The target is an NAD(P)-dependent iron-only hydrogenase iron-sulfur protein from Halobacteroidaceae, or possibly one domain of it. The site spans its N-terminal helix, a second helical region and a neighbouring strand.

Target sequence: MKSLKELNKIKEEVKEKQEKIKENDIKITIAMGTCGIAAGAREVSEAILDELETRDLDNVTVAYTGCIGLCHHEPLVKVAAPDQPVVLYGNLNPEAGRKIIAQHIVNNRIVDKLAINKE

The binder is an 80-residue, three-helix miniprotein that starts as: SREYLEKVLEKIFSKLFVRLREVLKGKSKKLIMNRLVDLLLEIEKYEMEVMKDPEIRDEAMRRIRNFADTIKEIVSIYAN

A model of the two together, with the target as the first chain:
């Protein structure tokens, strides 16, 4: 009980110090479990964040999760956008992460070759 | 036992809170995020340890995973 309250207090203090977060229509979720980190998820995350910043995209929310049970396909990134099916991308490297931003987020075209949950 | 579970968790969480406070003193968002990911790896080591003890593993795992989930929320705050 005490540890949960202290942790939630720390989270709220971080939230207060950062810019307010907008809920956006497009959500990118990066799997950051141990298998993903070992496979390069940290570097994929950095590339995605850099591409979003370089392109000045403010309509995307980034979130992080743990293992989703597909460790041999990591690094994994999920994209949810309005009026589109959710796409799960796998086996990513940093260049692929940037391509997802350029093609899927900016040009509204699913990167079929990288998708593992299509069809 | 309940007393044993709480002793194990007290030891784990006291170490994790010290580490978290150190991480949050970082000079940049990028450094803080990288160190938070390192903390997630450390948390998984504790999950592996408590998994070996059938007396406590169900509840201990639940409590430790809640901590890890909150760390991921903090990473998400820094990412946006």
């Amino acid at each position: 009980m005490k540890s949960l309250k202290e942790l939630n207090k720390i989270k709220e203090e971080v939230k207060e110090k950062q810019e307010k977060i907008k809920e956006n229509d497009i959500k990118i979720t990066i799997a950051m479990g141990t298998c993903g980190i070992a496979a390069g998820a940290r570097e994929v995350s950095e590339a995605i964040l850099d591409e979003l910043e370089t392109r000045d995209l403010d309509n995307v929310t980034v979130a992080y999760t743990g293992c989703i049970g597909l460790c041999h396909h990591e690094p994994l990134v999920k994209v949810a956008a309005p009026d589109q099916p959710v796409v799960l991308y796998g086996n990513l490297n940093p260049e692929a992460g940037r391509k997802i931003i350029a093609q899927h987020i900016v040009n509204n075209r699913i990167v079929d070759k990288l998708a593992i949950n299509k069809e | 036992s309940r007393e044993y579970l709480e002793k194990v968790l007290e030891k784990i969480f006291s170490k994790l809170f010290v580490r978290l406070r150190e991480v949050l003193k970082g000079k940049s968002k990028k450094l803080i995020m990288n160190r938070l990911v390192d903390l997630l790896l450390e948390i998984e080591k504790y999950e592996m340890e408590v998994m070996k003890d059938p007396e406590i593993r169900d509840e201990a795992m639940r409590r430790i995973r809640n901590f890890a989930d909150t760390i991921k929320e903090i990473v998400s705050i820094y990412a946006n």

Nothing here has been assayed: all structures and effects on binding are computed. Each mutant is made from the current lead, initially the starting design, and compared with it.

## Mutant 1: N34→H

Under N34→H, predicted affinity goes down. N34, on binder helix 2, only grazes target R42 and E46. The histidine ring may fit poorly there, but the mutant cannot be placed reliably, so the cause is uncertain.

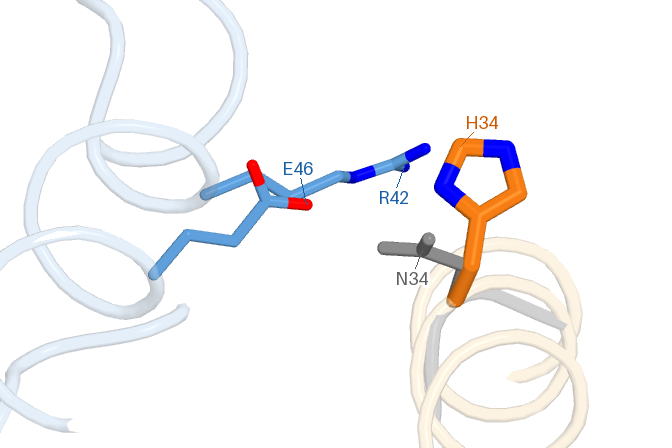
N34→H laid onto the lead's pose, with the old side chain gray, the new one orange and target R42 and E46 blue. Only one of the repeated predictions is pictured each time, with dashes for its possible hydrogen bonds; the discussion ignores those that don't recur across predictions.

## Mutant 2: S76→N

Set against the current lead, S76→N is predicted to bind more weakly. S76, on binder helix 3, hydrogen-bonds to the backbone of target Y64. No dependable pose shows whether the longer asparagine can do likewise, and serine stays.

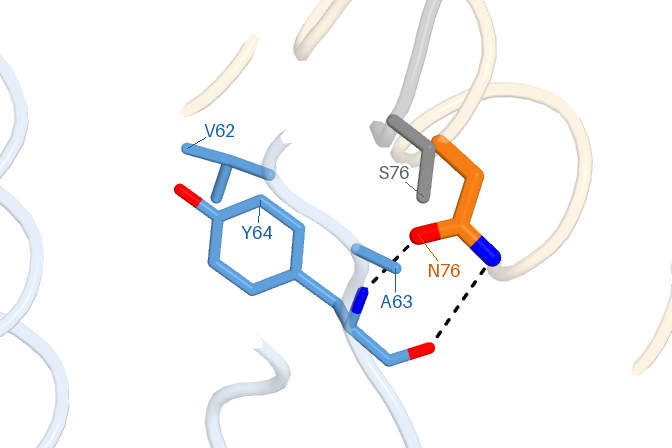
S76→N beside target V62, A63 and Y64.

## Mutant 3: R21→K

The model suggests that R21→K leaves affinity about where it was. On binder helix 1, lysine preserves arginine's salt bridge to target E6 and also rests against target I10. Either positive side chain seems to serve, and the lead keeps arginine.

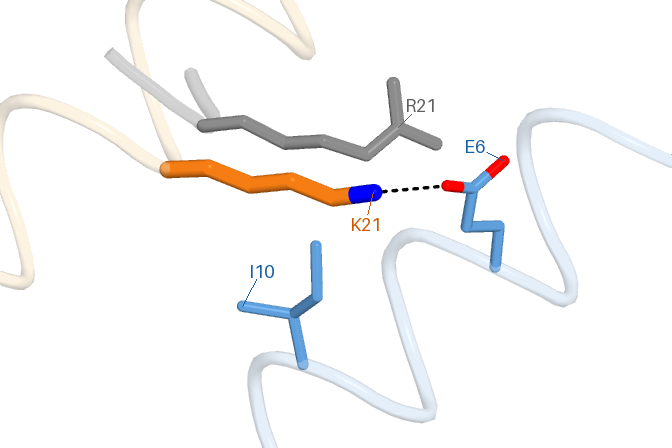
R21→K with target E6 and I10.

## Mutant 4: D38→E

The D38→E mutant is computed to be a worse binder than the current lead. D38, on binder helix 2, forms a salt bridge with target R42. Glutamate retains the charge, but its pose is too uncertain to explain the loss.

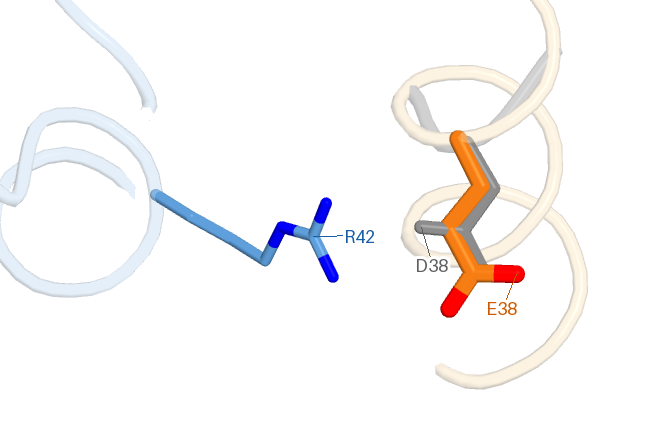
D38→E laid onto the lead's pose, beside target R42.

## Mutant 5: K72→R

Introduced into the current lead, K72→R produces a large predicted gain in binding. On binder helix 3, lysine lies against target T65 and G66. Arginine keeps both contacts, reaches target Y64 and hydrogen-bonds to the backbone of target M32, although binder M33 loses touch with that tyrosine.

Arginine's flat guanidinium group offers both a packing surface and several hydrogen-bond donors, which probably suits this junction of loop and strand. The mutant becomes the current lead.

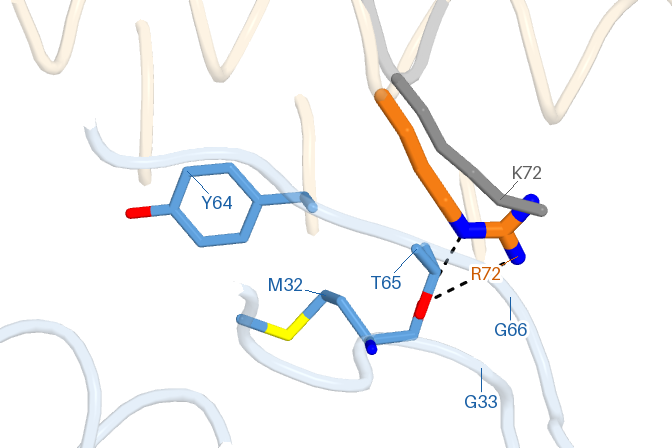
K72→R among target M32, G33, Y64, T65 and G66.

## Mutant 6: S76→N

Benchmarked against the R72 lead, S76→N ranks far lower for predicted binding. Asparagine keeps the backbone bond to target Y64 and sits against target A63 and Y64, but binder A79 loses contact with target L49 and V62. In this lead, the extra bulk may displace the end of the helix.

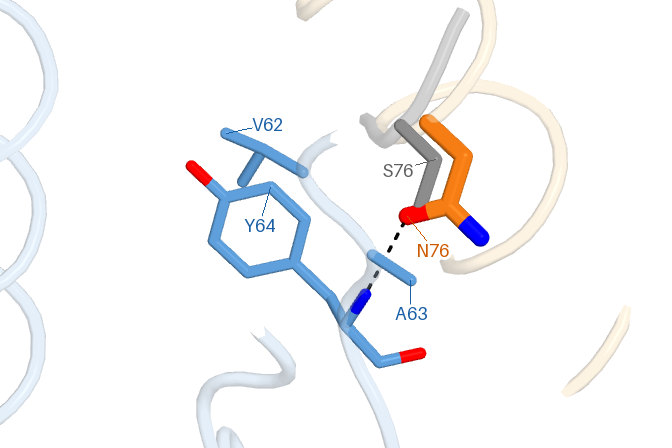
S76→N next to target V62, A63 and Y64.

## Mutant 7: D38→L

Under D38→L, modelled affinity falls sharply. The salt bridge to target R42 gives way to a glancing contact. Leucine branches much as aspartate does but is nonpolar, which points to the lost charge as the cause.

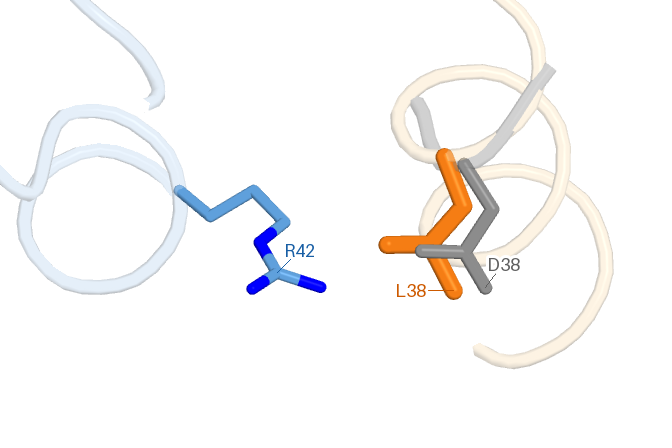
D38→L with target R42.

## Mutant 8: K29→Q

Compared with the current lead, K29→Q is expected to bind more weakly. K29, on binder helix 2, just brushes target Q18, while glutamine finds no lasting partner. Binder S76 also loses its backbone bond to target Y64. That may matter, though the contacts do not explain how the change spreads so far.

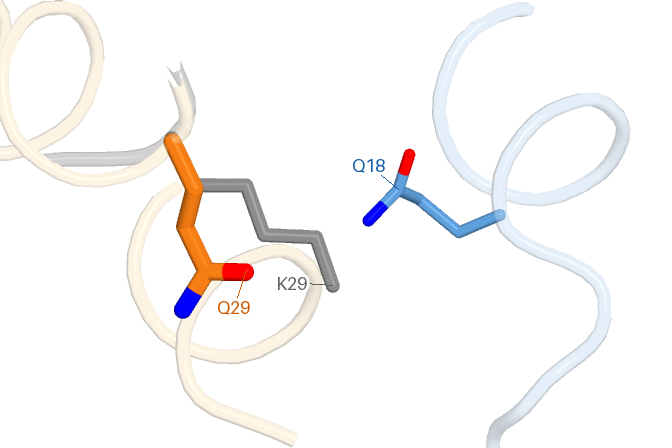
K29→Q near target Q18.

## Mutant 9: R72→M

The model suggests that R72→M leaves affinity far lower than before. Methionine still meets target T65 and G66, but gives up target Y64 and the backbone bond to target M32. Elsewhere, binder M33 regains target Y64, while binder L40 and A79 part from target I37 and L49, respectively.

Both methionine and lysine lack arginine's extra contacts, suggesting that neither a long side chain nor a positive charge is enough.

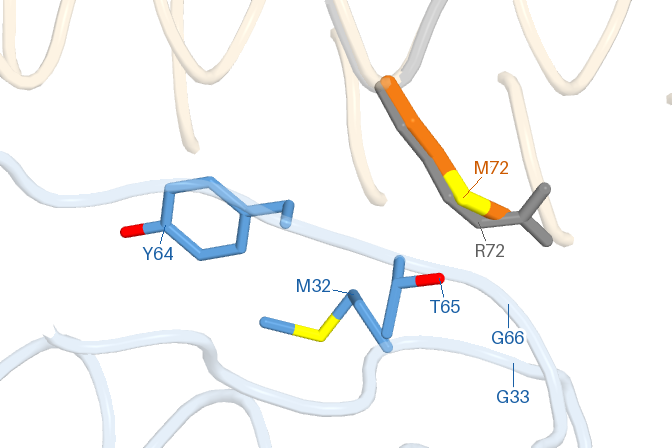
R72→M among target M32, G33, Y64, T65 and G66.

## Mutant 10: A79→M

The A79→M mutant is predicted to be a better binder than the current lead. At the end of binder helix 3, alanine touches target L49, V62 and Y64. Methionine meets only L49 and Y64, but its longer, flexible side chain may cover this hydrophobic patch more fully.

The wider interface also shifts. Binder K30 gains a salt bridge to target D50, and binder M33 settles against target R42 and S45. Binder R21, L24 and T70 lose their respective contacts with target E6, V14 and K11. The substitution is carried forward.

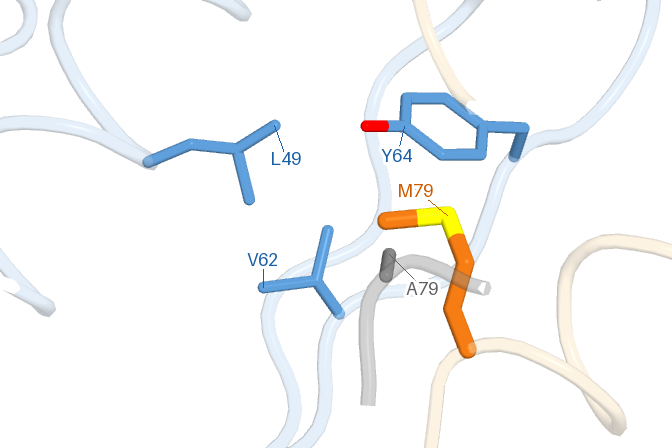
A79→M with target L49, V62 and Y64.

## Mutant 11: I77→E

Introduced into the current lead, I77→E produces little net change in predicted binding. I77, on binder helix 3, lies along target V14, K15 and Q18. Glutamate merely skims target V14, Q18 and I21, and binder E73 stops packing against target K11. These contacts appear dispensable, but without a gain, isoleucine stays.

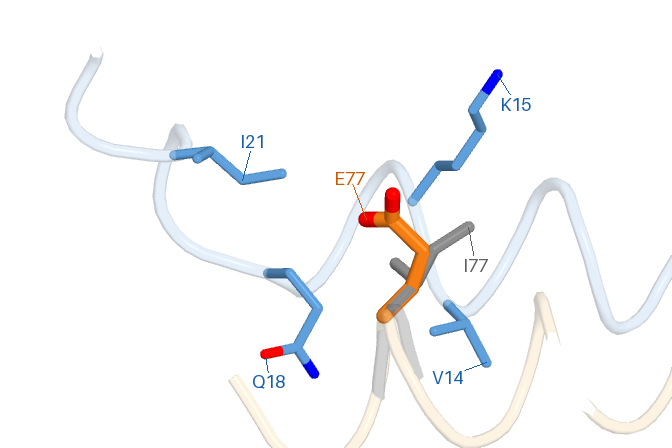
I77→E alongside target V14, K15, Q18 and I21.

## Mutant 12: S76→N

Benchmarked against the lead carrying M79, S76→N ranks far lower for computed binding. Both side chains touch target A63 and bond to the backbone of target Y64, so local contacts offer no explanation.

Farther away, binder K30 and M33 lose the contacts that arrived with M79, while binder R21, L24 and K29 engage target E6, V14 and Q18, respectively. The binder may be settling into a less favorable position.

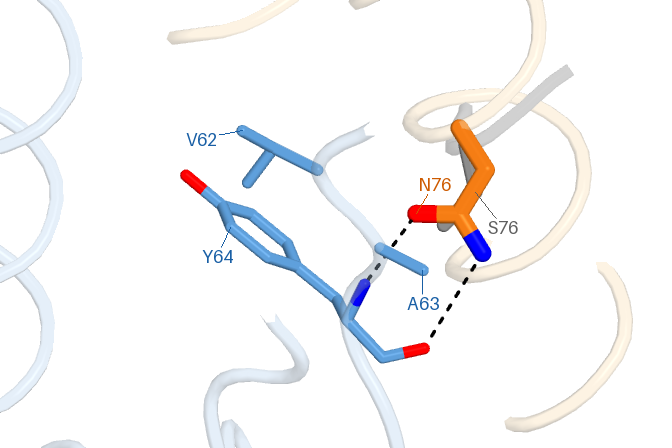
S76→N with target V62, A63 and Y64.

## Mutant 13: F17→I

Under F17→I, predicted affinity goes up. On binder helix 1, both side chains rest against target E6 and I10, so the new contacts lie elsewhere. Binder E10 hydrogen-bonds to the backbone of target S3, binder F13 meets target L4, and binder R21 recovers its salt bridge to target E6.

Replacing the ring with a smaller hydrophobic group may let the two helices sit together more snugly. This mutant becomes the current lead.

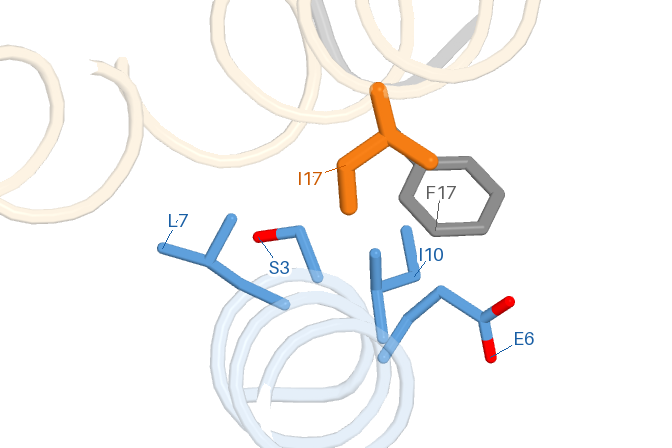
F17→I among target S3, E6, L7 and I10.

## Mutant 14: S76→N

The S76→N mutant and the I17 lead are predicted to bind about equally. Asparagine preserves the contacts with target A63 and Y64, while binder R72 loses target Y64 and binder M79 loses target L49. Its cost evidently depends on the rest of the binder, though the contacts do not show why it disappears here. Serine is retained.

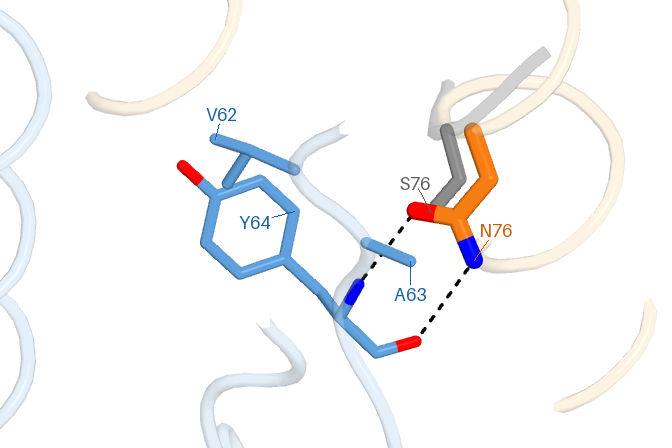
S76→N alongside target V62, A63 and Y64.

## Mutant 15: M33→W

The model suggests that M33→W leaves affinity much lower than before. M33, on binder helix 2, nestles among target R42, S45, E46, L49 and Y64. Tryptophan keeps all but L49 and adds a hydrogen bond to target Y64. Binder N34, E44 and R72 also gain contacts.

However, binder K29 and L36 part from target L49 and Y64, respectively, and the salt bridge from binder K30 to target D50 breaks. The rigid indole probably wedges this end of the helix away, outweighing the new interactions.

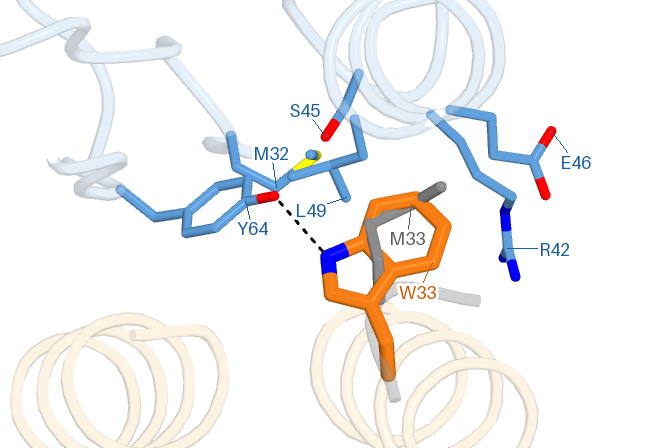
M33→W among target M32, R42, S45, E46, L49 and Y64.

## Mutant 16: D38→E

This time, the D38→E mutant is computed to be about as good a binder as the current lead. Glutamate maintains the salt bridge to target R42. This lead seems to accommodate the longer acid where the starting design does not, but aspartate stays.

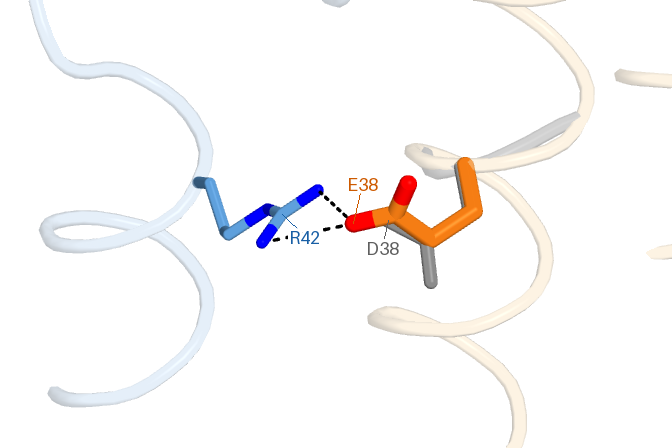
D38→E beside target R42.

## Mutant 17: E73→T

Introduced into the current lead, E73→T produces no clear change in predicted binding. E73, on binder helix 3, lies against target K11 and forms a salt bridge with it, whereas threonine hardly reaches it. The pair may contribute little, as is common when water competes for the charges. The lead is unchanged.

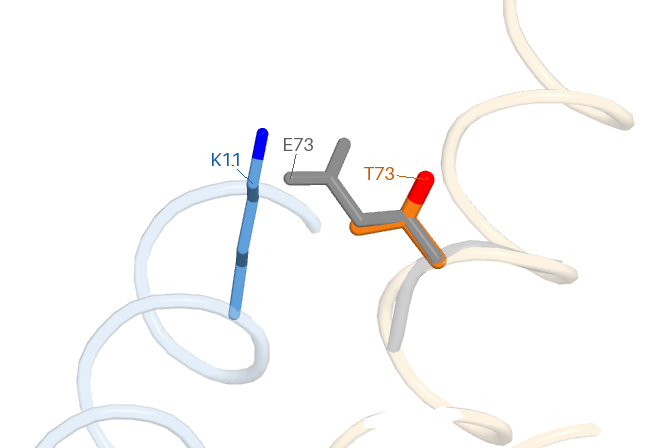
E73→T near target K11.

## What the predictions favor

The best design carries F17→I/K72→R/A79→M. It ranks far above the start for predicted binding, and its interface is modelled with confidence.

Final sequence: SREYLEKVLEKIFSKLIVRLREVLKGKSKKLIMNRLVDLLLEIEKYEMEVMKDPEIRDEAMRRIRNFADTIREIVSIYMN

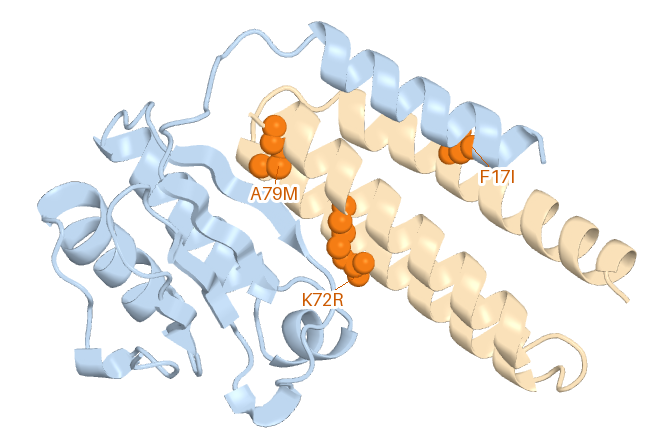
The final complex, with the target pale blue, the binder pale orange and side chains that differ from the start as orange spheres.

The predictions favor arginine at binder position 72, reaching the backbone of target M32, and serine at 76, bonded to the backbone of target Y64. Flexible methionines at binder positions 33 and 79 suit the patch around target L49 and Y64. Against the target's N-terminal helix, isoleucine is preferred to phenylalanine at binder position 17. Binder position 38 calls for an acid facing target R42, most reliably aspartate.

The binder tolerates lysine at 21, glutamate at 77 and threonine at 73, each without predicted benefit. The predictions argue strongly against tryptophan at 33, leucine at 38 and methionine at 72, and also disfavor glutamine at 29 and histidine at 34. Asparagine at 76 is best avoided, since it is neutral in one lead and costly in the others.